The target was a putative sterol carrier protein from Pseudogracilibacillus.

Target sequence: MDIDRMPLNEIWQEIDRKANEQPILLKDMNATYSFTITGNDEGTYGLTFSDGIATVIDGGINDADCSLTMSVDNFRKLLQGNLNSATAFMTGRLKVKGNIGLALKLENLLKKYSL

Starting antibody Fv, with heavy (H:) and light (L:) chains each numbered sequentially: VH: EVQLQESGPSLVKPSQTLSLTCSVTGDSITEENWSWIRKFPGNKLEYMGYIIGDSFIHYHPSLKSRISITRDTSKNQHYLQLSSVTTEDTATYYCANTQDKYWGEGTLVTVSA VL: DIVLTQSPATLSVTPGDSVSLSCRASQSVLDDLHWYQQKSHESPRLLIKYATELLSGIPSRFSGSGSGTDFTLSINSVETEDFGMYFCQQANGWTMTFGGGTKLEIK

Backbone model:
Amino acid sequence: MDIDRMPLNEIWQEIDRKANEQPILLKDMNATYSFTITGNDEGTYGLTFSDGIATVIDGGINDADCSLTMSVDNFRKLLQGNLNSATAFMTGRLKVKGNIGLALKLENLLKKYSL
Amino acid sequence: EVQLQESGPSLVKPSQTLSLTCSVTGDSITEENWSWIRKFPGNKLEYMGYIIGDSFIHYHPSLKSRISITRDTSKNQHYLQLSSVTTEDTATYYCANTQDKYWGEGTLVTVSA
Amino acid sequence: DIVLTQSPATLSVTPGDSVSLSCRASQSVLDDLHWYQQKSHESPRLLIKYATELLSGIPSRFSGSGSGTDFTLSINSVETEDFGMYFCQQANGWTMTFGGGTKLEIK
């Protein structure tokens, strides 16, 4: 799978499909995320983790525990494990509303998948 | 806009703890990240550490045993404590919010017997 | 720690000259390389983030290039207000580090 060439909507379909392939990886995840993706392929998406299940929500989630804003290019880097969430926040590549610790938890989870 | 100002002693004796305060004024909003950076004689810069919200703190590994960065949101203040100082800790100390590109004016601290 | 090596240490030029300042990283920092200017008696000022992104309000004579381990800050036709220290800084690792700096001075 070549995430650098996939349209944003197809990336989210793949996330929806792949996230639940290994439910044991999700057992300690209990949070809601909202993503505002900007740039040449933009959109708003939600991702919830509850009871070992991940759910993708087109259009986002109001009042998510962690709301993330980033460019589509930086979103791809995040999925590939090439974006350090803490320093990306410090340098402005990642905007976070809510708990930055949840962004780090998501980053660590994503490193366990092959994207 | 946001303004940052460092305050604290300009002279500290070896083995003491250096304590500095960063005061934030202006359109103080949800400032979620704060940093301490120092500039040594000879123009070398060191990123000492940073705090993001209530949940993430990172310290330069060489300082980890001696450094503490804390905050008091009710006073819009952030604090640096550096214990067991030596003359090698003589530097100009800055607080910064690098997400918004705001830096304090810096305060020179000399460590001398 | 990721070590950033800046060269030259000092660059003496006449206003109007064009210059390039080098920053080399001990390991890849991808594009997480940022440039600061610090004039005498002032705090550092961010010029370029992510190797090439010029901040708003910074004159267009400044530009950045590079990725991975080799990065360049270029100043096209230096003006008298440009003299001072220039530092690169990486944010690829959790421990952010600065280069040793280049002093840009009038010849």

All structures and binding outcomes described here were computed rather than measured.

Round 1 made the substitution L:N92D in CDR-L3, and predicted affinity was essentially unchanged. The asparagine had only grazed target Asn84 and Thr87, and the aspartate grazed Asn84 alone, so the added charge probably had little to act on. The starting design remained the template, the best design so far and the basis for the next round.

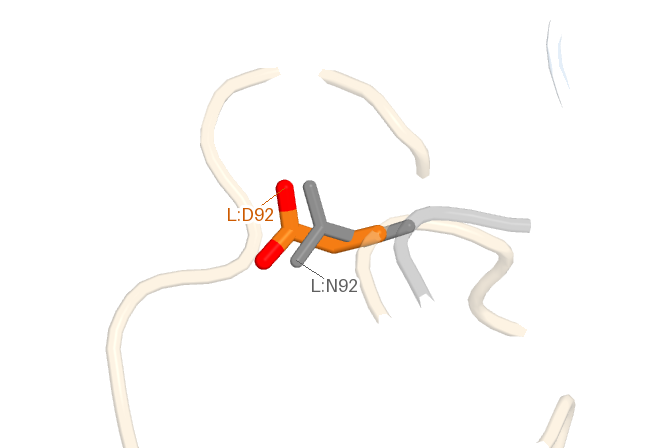
L:N92D, with the old side chain gray and the new one orange; target residues, blue in other close-ups, were too distant to draw. Here and below, any dashes link polar atoms that lie close in one sampled model; the text follows the consensus of the predictions, so the two can differ.

Round 2 combined H:S35D, H:Y50R and L:W94L and scored far below the template. H:Tyr50 had packed against target Met90, with H:Ser35 at its fringe, while L:Trp94 had hydrogen-bonded to target Asn84. The variant could not be placed reliably on the target. Two charges beside a nonpolar methionine may have been costly, as may a leucine side chain unable to hydrogen-bond.

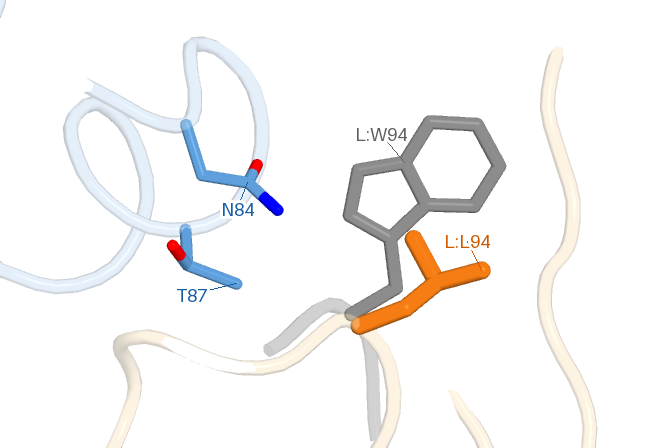
L:W94L beside target Asn84 and Thr87, with the variant laid onto the earlier design's pose.

In round 3, H:T98L, L:D31R and L:A91I were predicted to impair binding severely. In the template, H:Thr98 hydrogen-bonded to the backbone of target Met90, L:Asp31 formed salt bridges with target Lys77 and Arg93, and L:Ala91 lay against target Thr87. No dependable model of the new complex emerged. Repulsion of the arginine by the two basic residues and crowding by the isoleucine were both plausible causes.

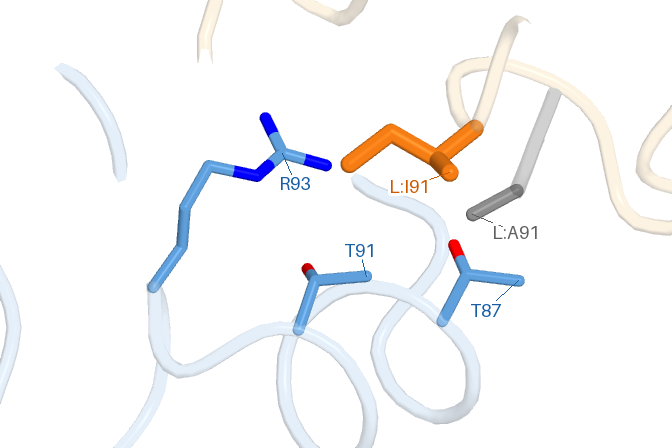
L:A91I with target Thr87, Thr91 and Arg93.

Round 4 introduced H:S35Y, L:Y50D and L:G93H, and predicted affinity decreased sharply. The set removed the CDR-L2 ring that had rested on target Thr91 and Arg93, and enlarged two small residues lying near target Met90, Asn84 and Thr87. Lost packing or added bulk could have been responsible, but the variant's orientation was too uncertain to tell.

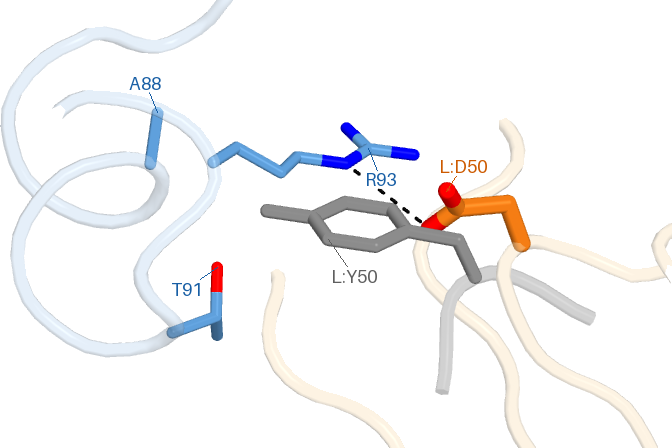
L:Y50D with target Ala88, Thr91 and Arg93.

Round 5 tested L:D31S alone, which scored below the template. The serine in CDR-L1 hydrogen-bonded to target Arg93, but the aspartate's salt bridges to Lys77 and Arg93 were gone. A neutral hydroxyl appeared to be an incomplete replacement for a carboxylate facing two positive charges.

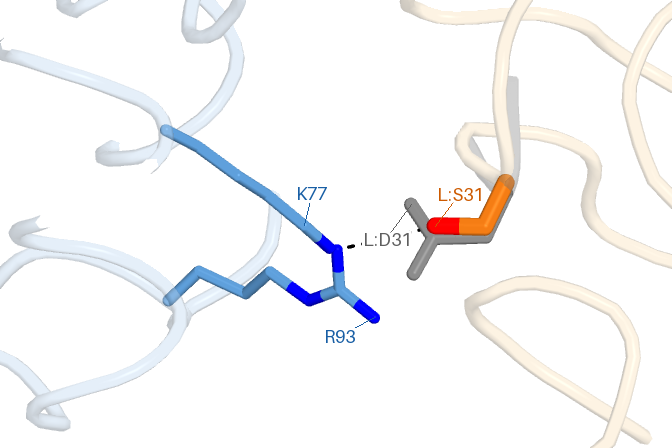
L:D31S with target Lys77 and Arg93.

The substitution in round 6, L:A91S, was expected to enhance affinity. Like alanine, the serine in CDR-L3 packed against target Thr87 and kept a backbone hydrogen bond to it. The difference lay nearby, where L:Asp32 gained a salt bridge to target Arg93. The small polar side chain may have subtly adjusted how the light-chain loops sat, although its own contacts did not explain the gain. This variant became the template.

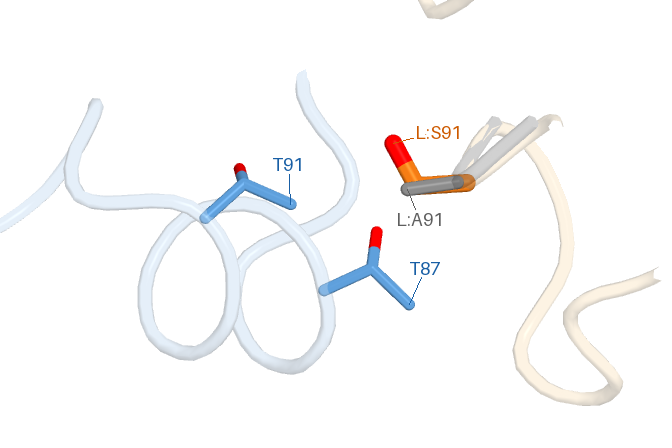
L:A91S with target Thr87 and Thr91.

Round 7 applied L:D32F, L:S91G and L:N92Q, and the result scored far below the new template. L:Phe32 traded the salt bridge with target Arg93 for packing on Leu83. L:Gly91 kept the backbone hydrogen bond to target Thr87 but had no side chain to pack there, while L:Gln92 preserved the backbone bond to target Asn84. At target Met90, H:Thr98 lost its hydrogen bond and H:Gln99 gained packing. The new nonpolar contacts apparently did not cover the losses, though no single substitution could be blamed.

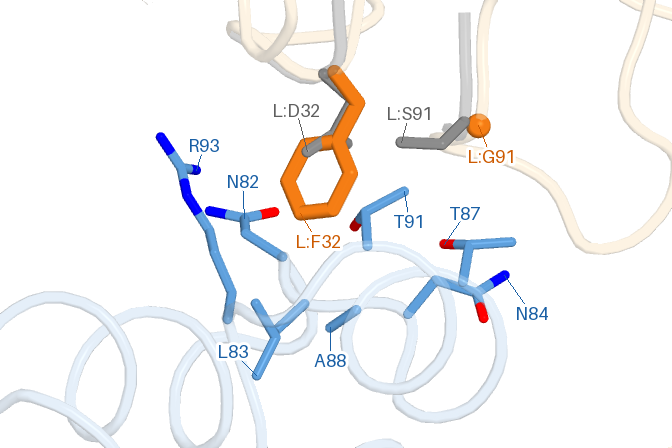
L:D32F and L:S91G among target residues including Leu83, Thr87 and Arg93.

With H:N33L, L:N92M and L:G93N in round 8, predicted affinity decreased. H:Asn33 had packed against target Phe89 and Met90, whereas leucine reached only Met90. L:Met92 lost the backbone hydrogen bond to target Asn84, and L:Asn93 stayed peripheral. Target Met90 also lost contacts with H:Ile52 and H:Thr98 while gaining one with H:Gln99. More hydrophobic side chains thus did not seem to ensure a closer fit.

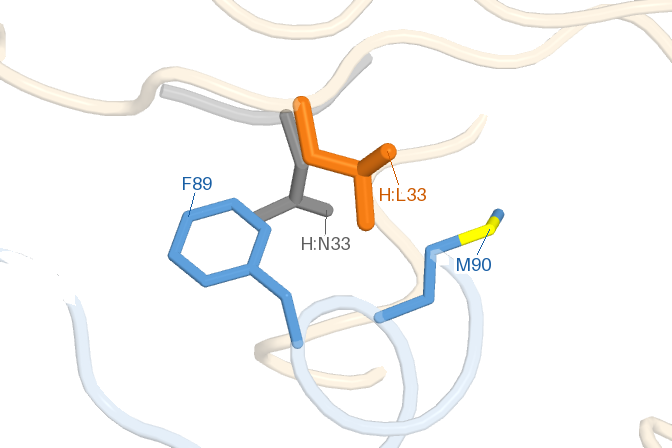
H:N33L with target Phe89 and Met90.

Round 9 made L:Y50R, which was expected to reduce affinity greatly. Tyrosine had hydrogen-bonded to target Thr91 and packed against both Thr91 and Arg93. Arginine reached the Thr91 backbone and still lay against Arg93, but this brought two positive charges together, and the salt bridge from L:Glu53 to Arg93 disappeared. Hydrogen bonds from H:Thr98 and L:Asn92 were lost too. Repulsion probably outweighed the new packing by H:Gln99 and L:Trp94.

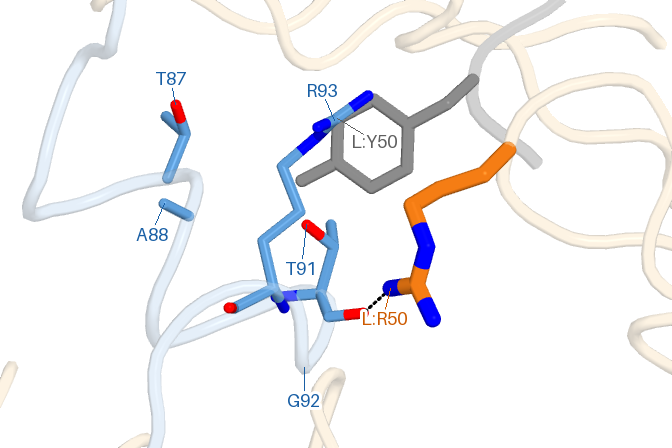
L:Y50R among target residues including Thr91, Gly92 and Arg93.

In round 10, H:N33D scored about level with the template and was not kept. The aspartate in CDR-H1 retained packing on target Met90 but not Phe89. Elsewhere, L:Lys49 gained a hydrogen bond to the backbone of target Thr91, and L:Asp32 lost its salt bridge to Arg93. These changes may have offset one another, or each may have mattered little.

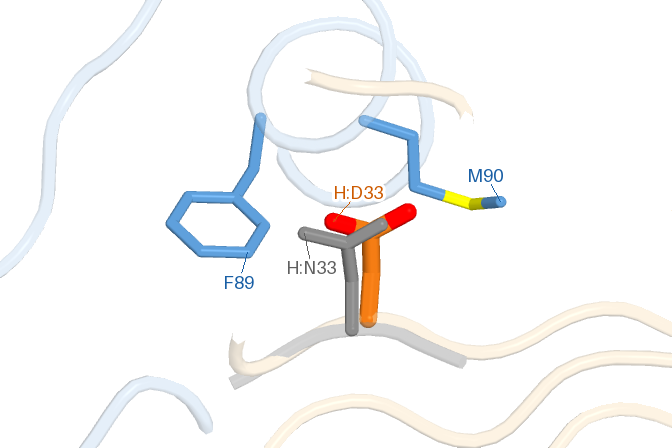
H:N33D with target Phe89 and Met90.

Round 11 introduced L:D31N, which was predicted to impair binding. Like serine before it, asparagine offered a hydrogen bond to target Arg93 in place of salt bridges to Lys77 and Arg93. Because asparagine is nearly the same shape as aspartate, the comparison pointed to negative charge as the useful property here.

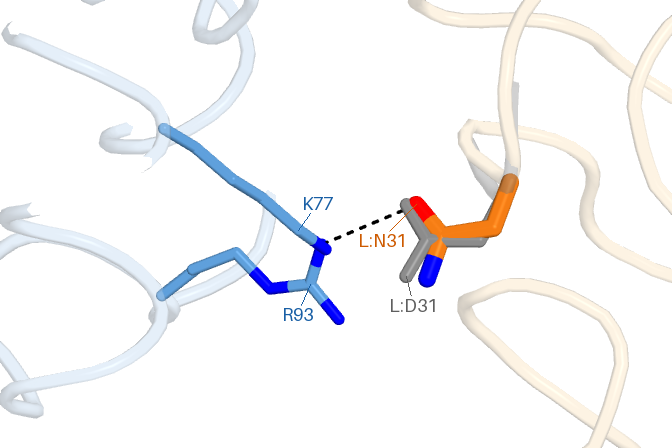
L:D31N with target Lys77 and Arg93.

Round 12 brought together H:S35N, H:Y50N and L:G93L, and predicted affinity decreased steeply. The variant had no trustworthy bound structure, leaving only the old contacts as evidence. Shortening H:Tyr50 presumably deprived target Met90 of an aromatic partner, while replacing L:Gly93 might have strained CDR-L3. Neither effect could be separated from that of H:S35N.

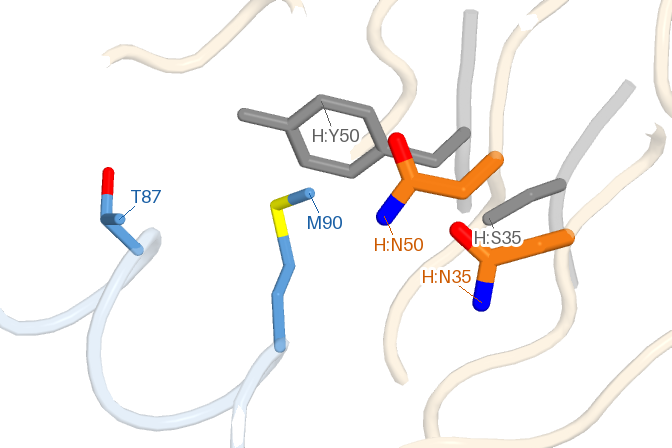
H:Y50N and H:S35N with target Thr87 and Met90.

In round 13, L:Y50S scored below the template. Serine only brushed target Arg93 and made neither of the tyrosine's contacts with Thr91. The L:Glu53 salt bridge and the hydrogen bonds from L:Asn92 and L:Trp94 to target Asn84 also vanished, although H:Gln99 gained a bond to the backbone of target Leu94. Since even a neutral replacement fared poorly, the tyrosine itself seemed valuable, with arginine's charge an additional penalty in round 9.

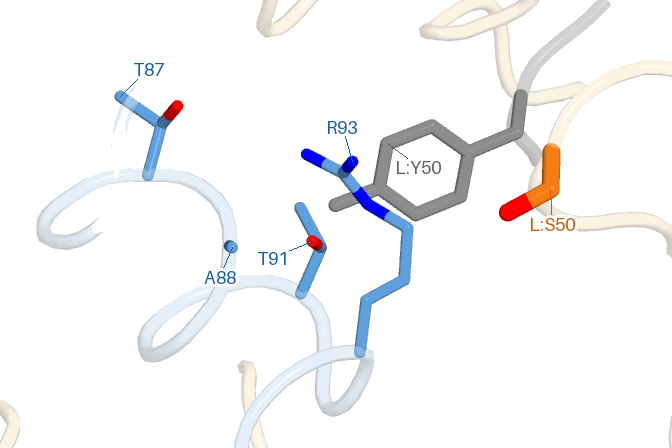
L:Y50S with target Thr87, Ala88, Thr91 and Arg93.

Round 14 placed H:I52F in CDR-H2, a change expected to reduce affinity. Isoleucine had fitted against target Ala86, Phe89, Met90 and Ile100. Phenylalanine kept these neighbors and added Leu104, and L:Lys49 and L:Trp94 also gained contacts. However, H:Phe56 lost its packing on target Ala86, and L:Trp94 its hydrogen bond to Asn84. The larger ring may have extended its reach by displacing well-placed neighbors.

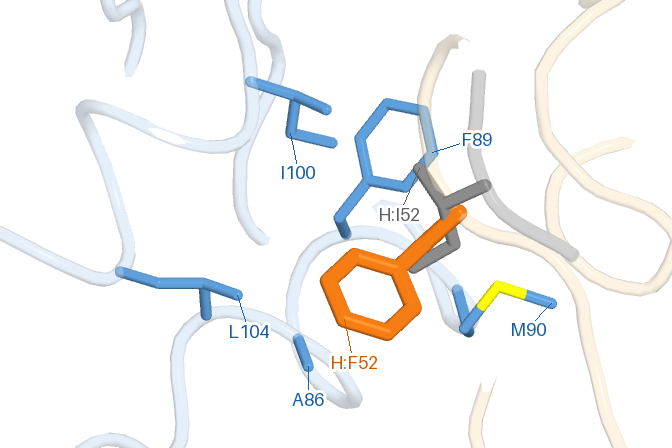
H:I52F with target Ala86, Phe89, Met90, Ile100 and Leu104.

Round 15 combined H:E32D, L:N92R and L:W94N, and predicted affinity increased. L:Arg92 kept the backbone hydrogen bond to target Asn84 and added packing on Asn82. L:Asn94 hydrogen-bonded to Asn84 as tryptophan had, suggesting that a small amide sufficed at this polar loop. The shorter H:Asp32 gave up the glutamate's packing on target Phe89. Framework residue L:Lys49 gained a bond to the target Thr91 backbone, while H:Thr98 and L:Met96 lost their contacts with Met90. A better fit along the target loop was one possible explanation, but the credit belonged to the set, and all three substitutions entered the template.

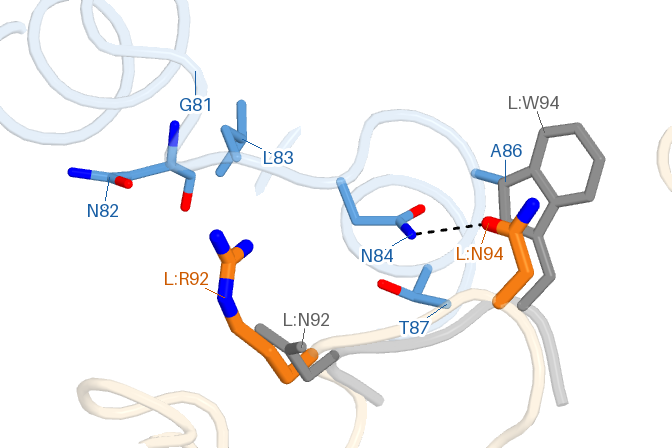
L:N92R and L:W94N among target residues including Asn82, Leu83 and Asn84.

Round 16 repeated H:I52F on the updated template, where it was predicted to impair binding. The ring again reached target Leu104, this time at the expense of Met90. The same outcome in two backgrounds suggested that this hydrophobic patch suited the compact, branched isoleucine better.

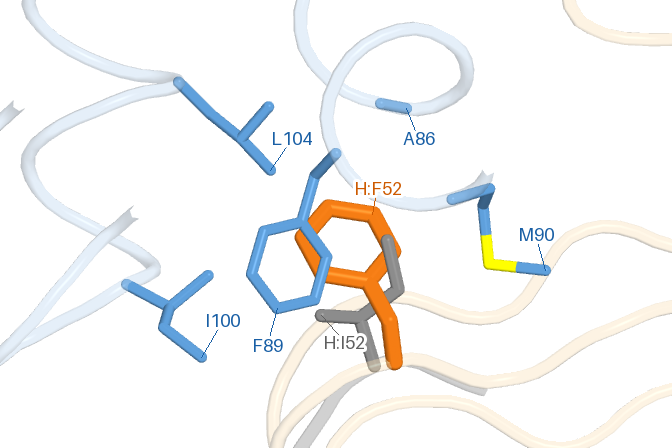
H:I52F in the updated template, with target Ala86, Phe89, Met90, Ile100 and Leu104.

Round 17 joined H:I52F with H:S55G and H:Q99S, and the variant scored far below the template. Phenylalanine kept the isoleucine's partners, and glycine gave up only faint contacts with target Asn99, Ile100 and Gly101. In CDR-H3, H:Gln99 had packed against target Met90 and Thr91 and shared a main-chain hydrogen bond with Met90, which serine scarcely reached. H:Phe56 lost target Ala86 and L:Lys49 lost Thr91, despite new heavy-chain contacts with Ile100 and Met90. Losing the glutamine plausibly compounded the cost of H:I52F, though it was never tested alone.

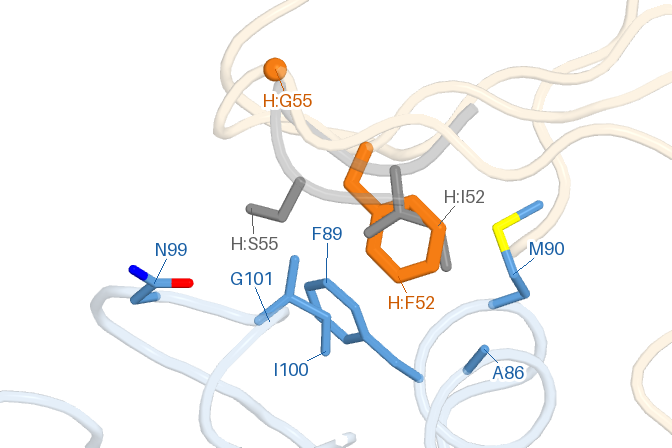
H:I52F and H:S55G among target residues including Phe89, Met90, Asn99 and Ile100.

The best design overall came from round 15 and carried H:E32D, L:A91S, L:N92R and L:W94N. It scored far above the starting design, and its interface was predicted with moderate confidence.

Final sequence: VH: EVQLQESGPSLVKPSQTLSLTCSVTGDSITEDNWSWIRKFPGNKLEYMGYIIGDSFIHYHPSLKSRISITRDTSKNQHYLQLSSVTTEDTATYYCANTQDKYWGEGTLVTVSA VL: DIVLTQSPATLSVTPGDSVSLSCRASQSVLDDLHWYQQKSHESPRLLIKYATELLSGIPSRFSGSGSGTDFTLSINSVETEDFGMYFCQQSRGNTMTFGGGTKLEIK

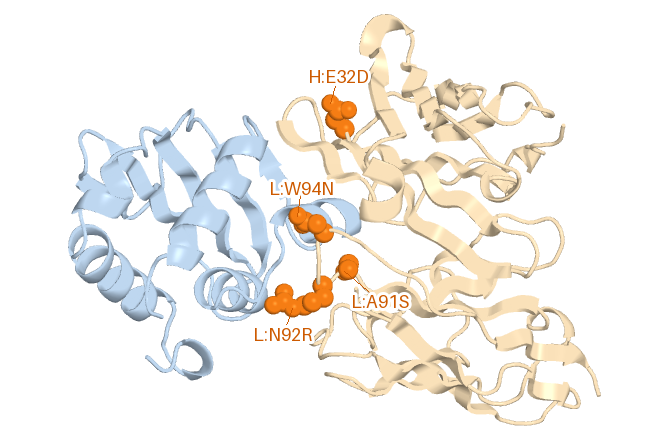
The final complex, with the target pale blue, the binder pale orange and side chains that differ from the start as orange spheres.

The predictions favored a binder matched to three regions of the target. The basic pair Lys77 and Arg93 preferred a negative charge at L:Asp31, accompanied by L:Glu53 and by the ring of L:Tyr50 across target Thr91 and Arg93. The hydrophobic surface around target Phe89 and Met90 preferred the branched H:Ile52, with aromatic H:Tyr50 and H:Phe56 and the long H:Gln99 alongside, although those three were not tested singly. Along target Asn82, Asn84 and Thr87, the models favored a polar CDR-L3, with a small serine at L:91 and, as part of a set, L:Arg92 and L:Asn94. They disfavored neutralizing L:Asp31, replacing L:Tyr50 with a small or positive residue, enlarging H:Ile52 to phenylalanine, and combinations that took H:Tyr50 or H:Gln99 away from target Met90.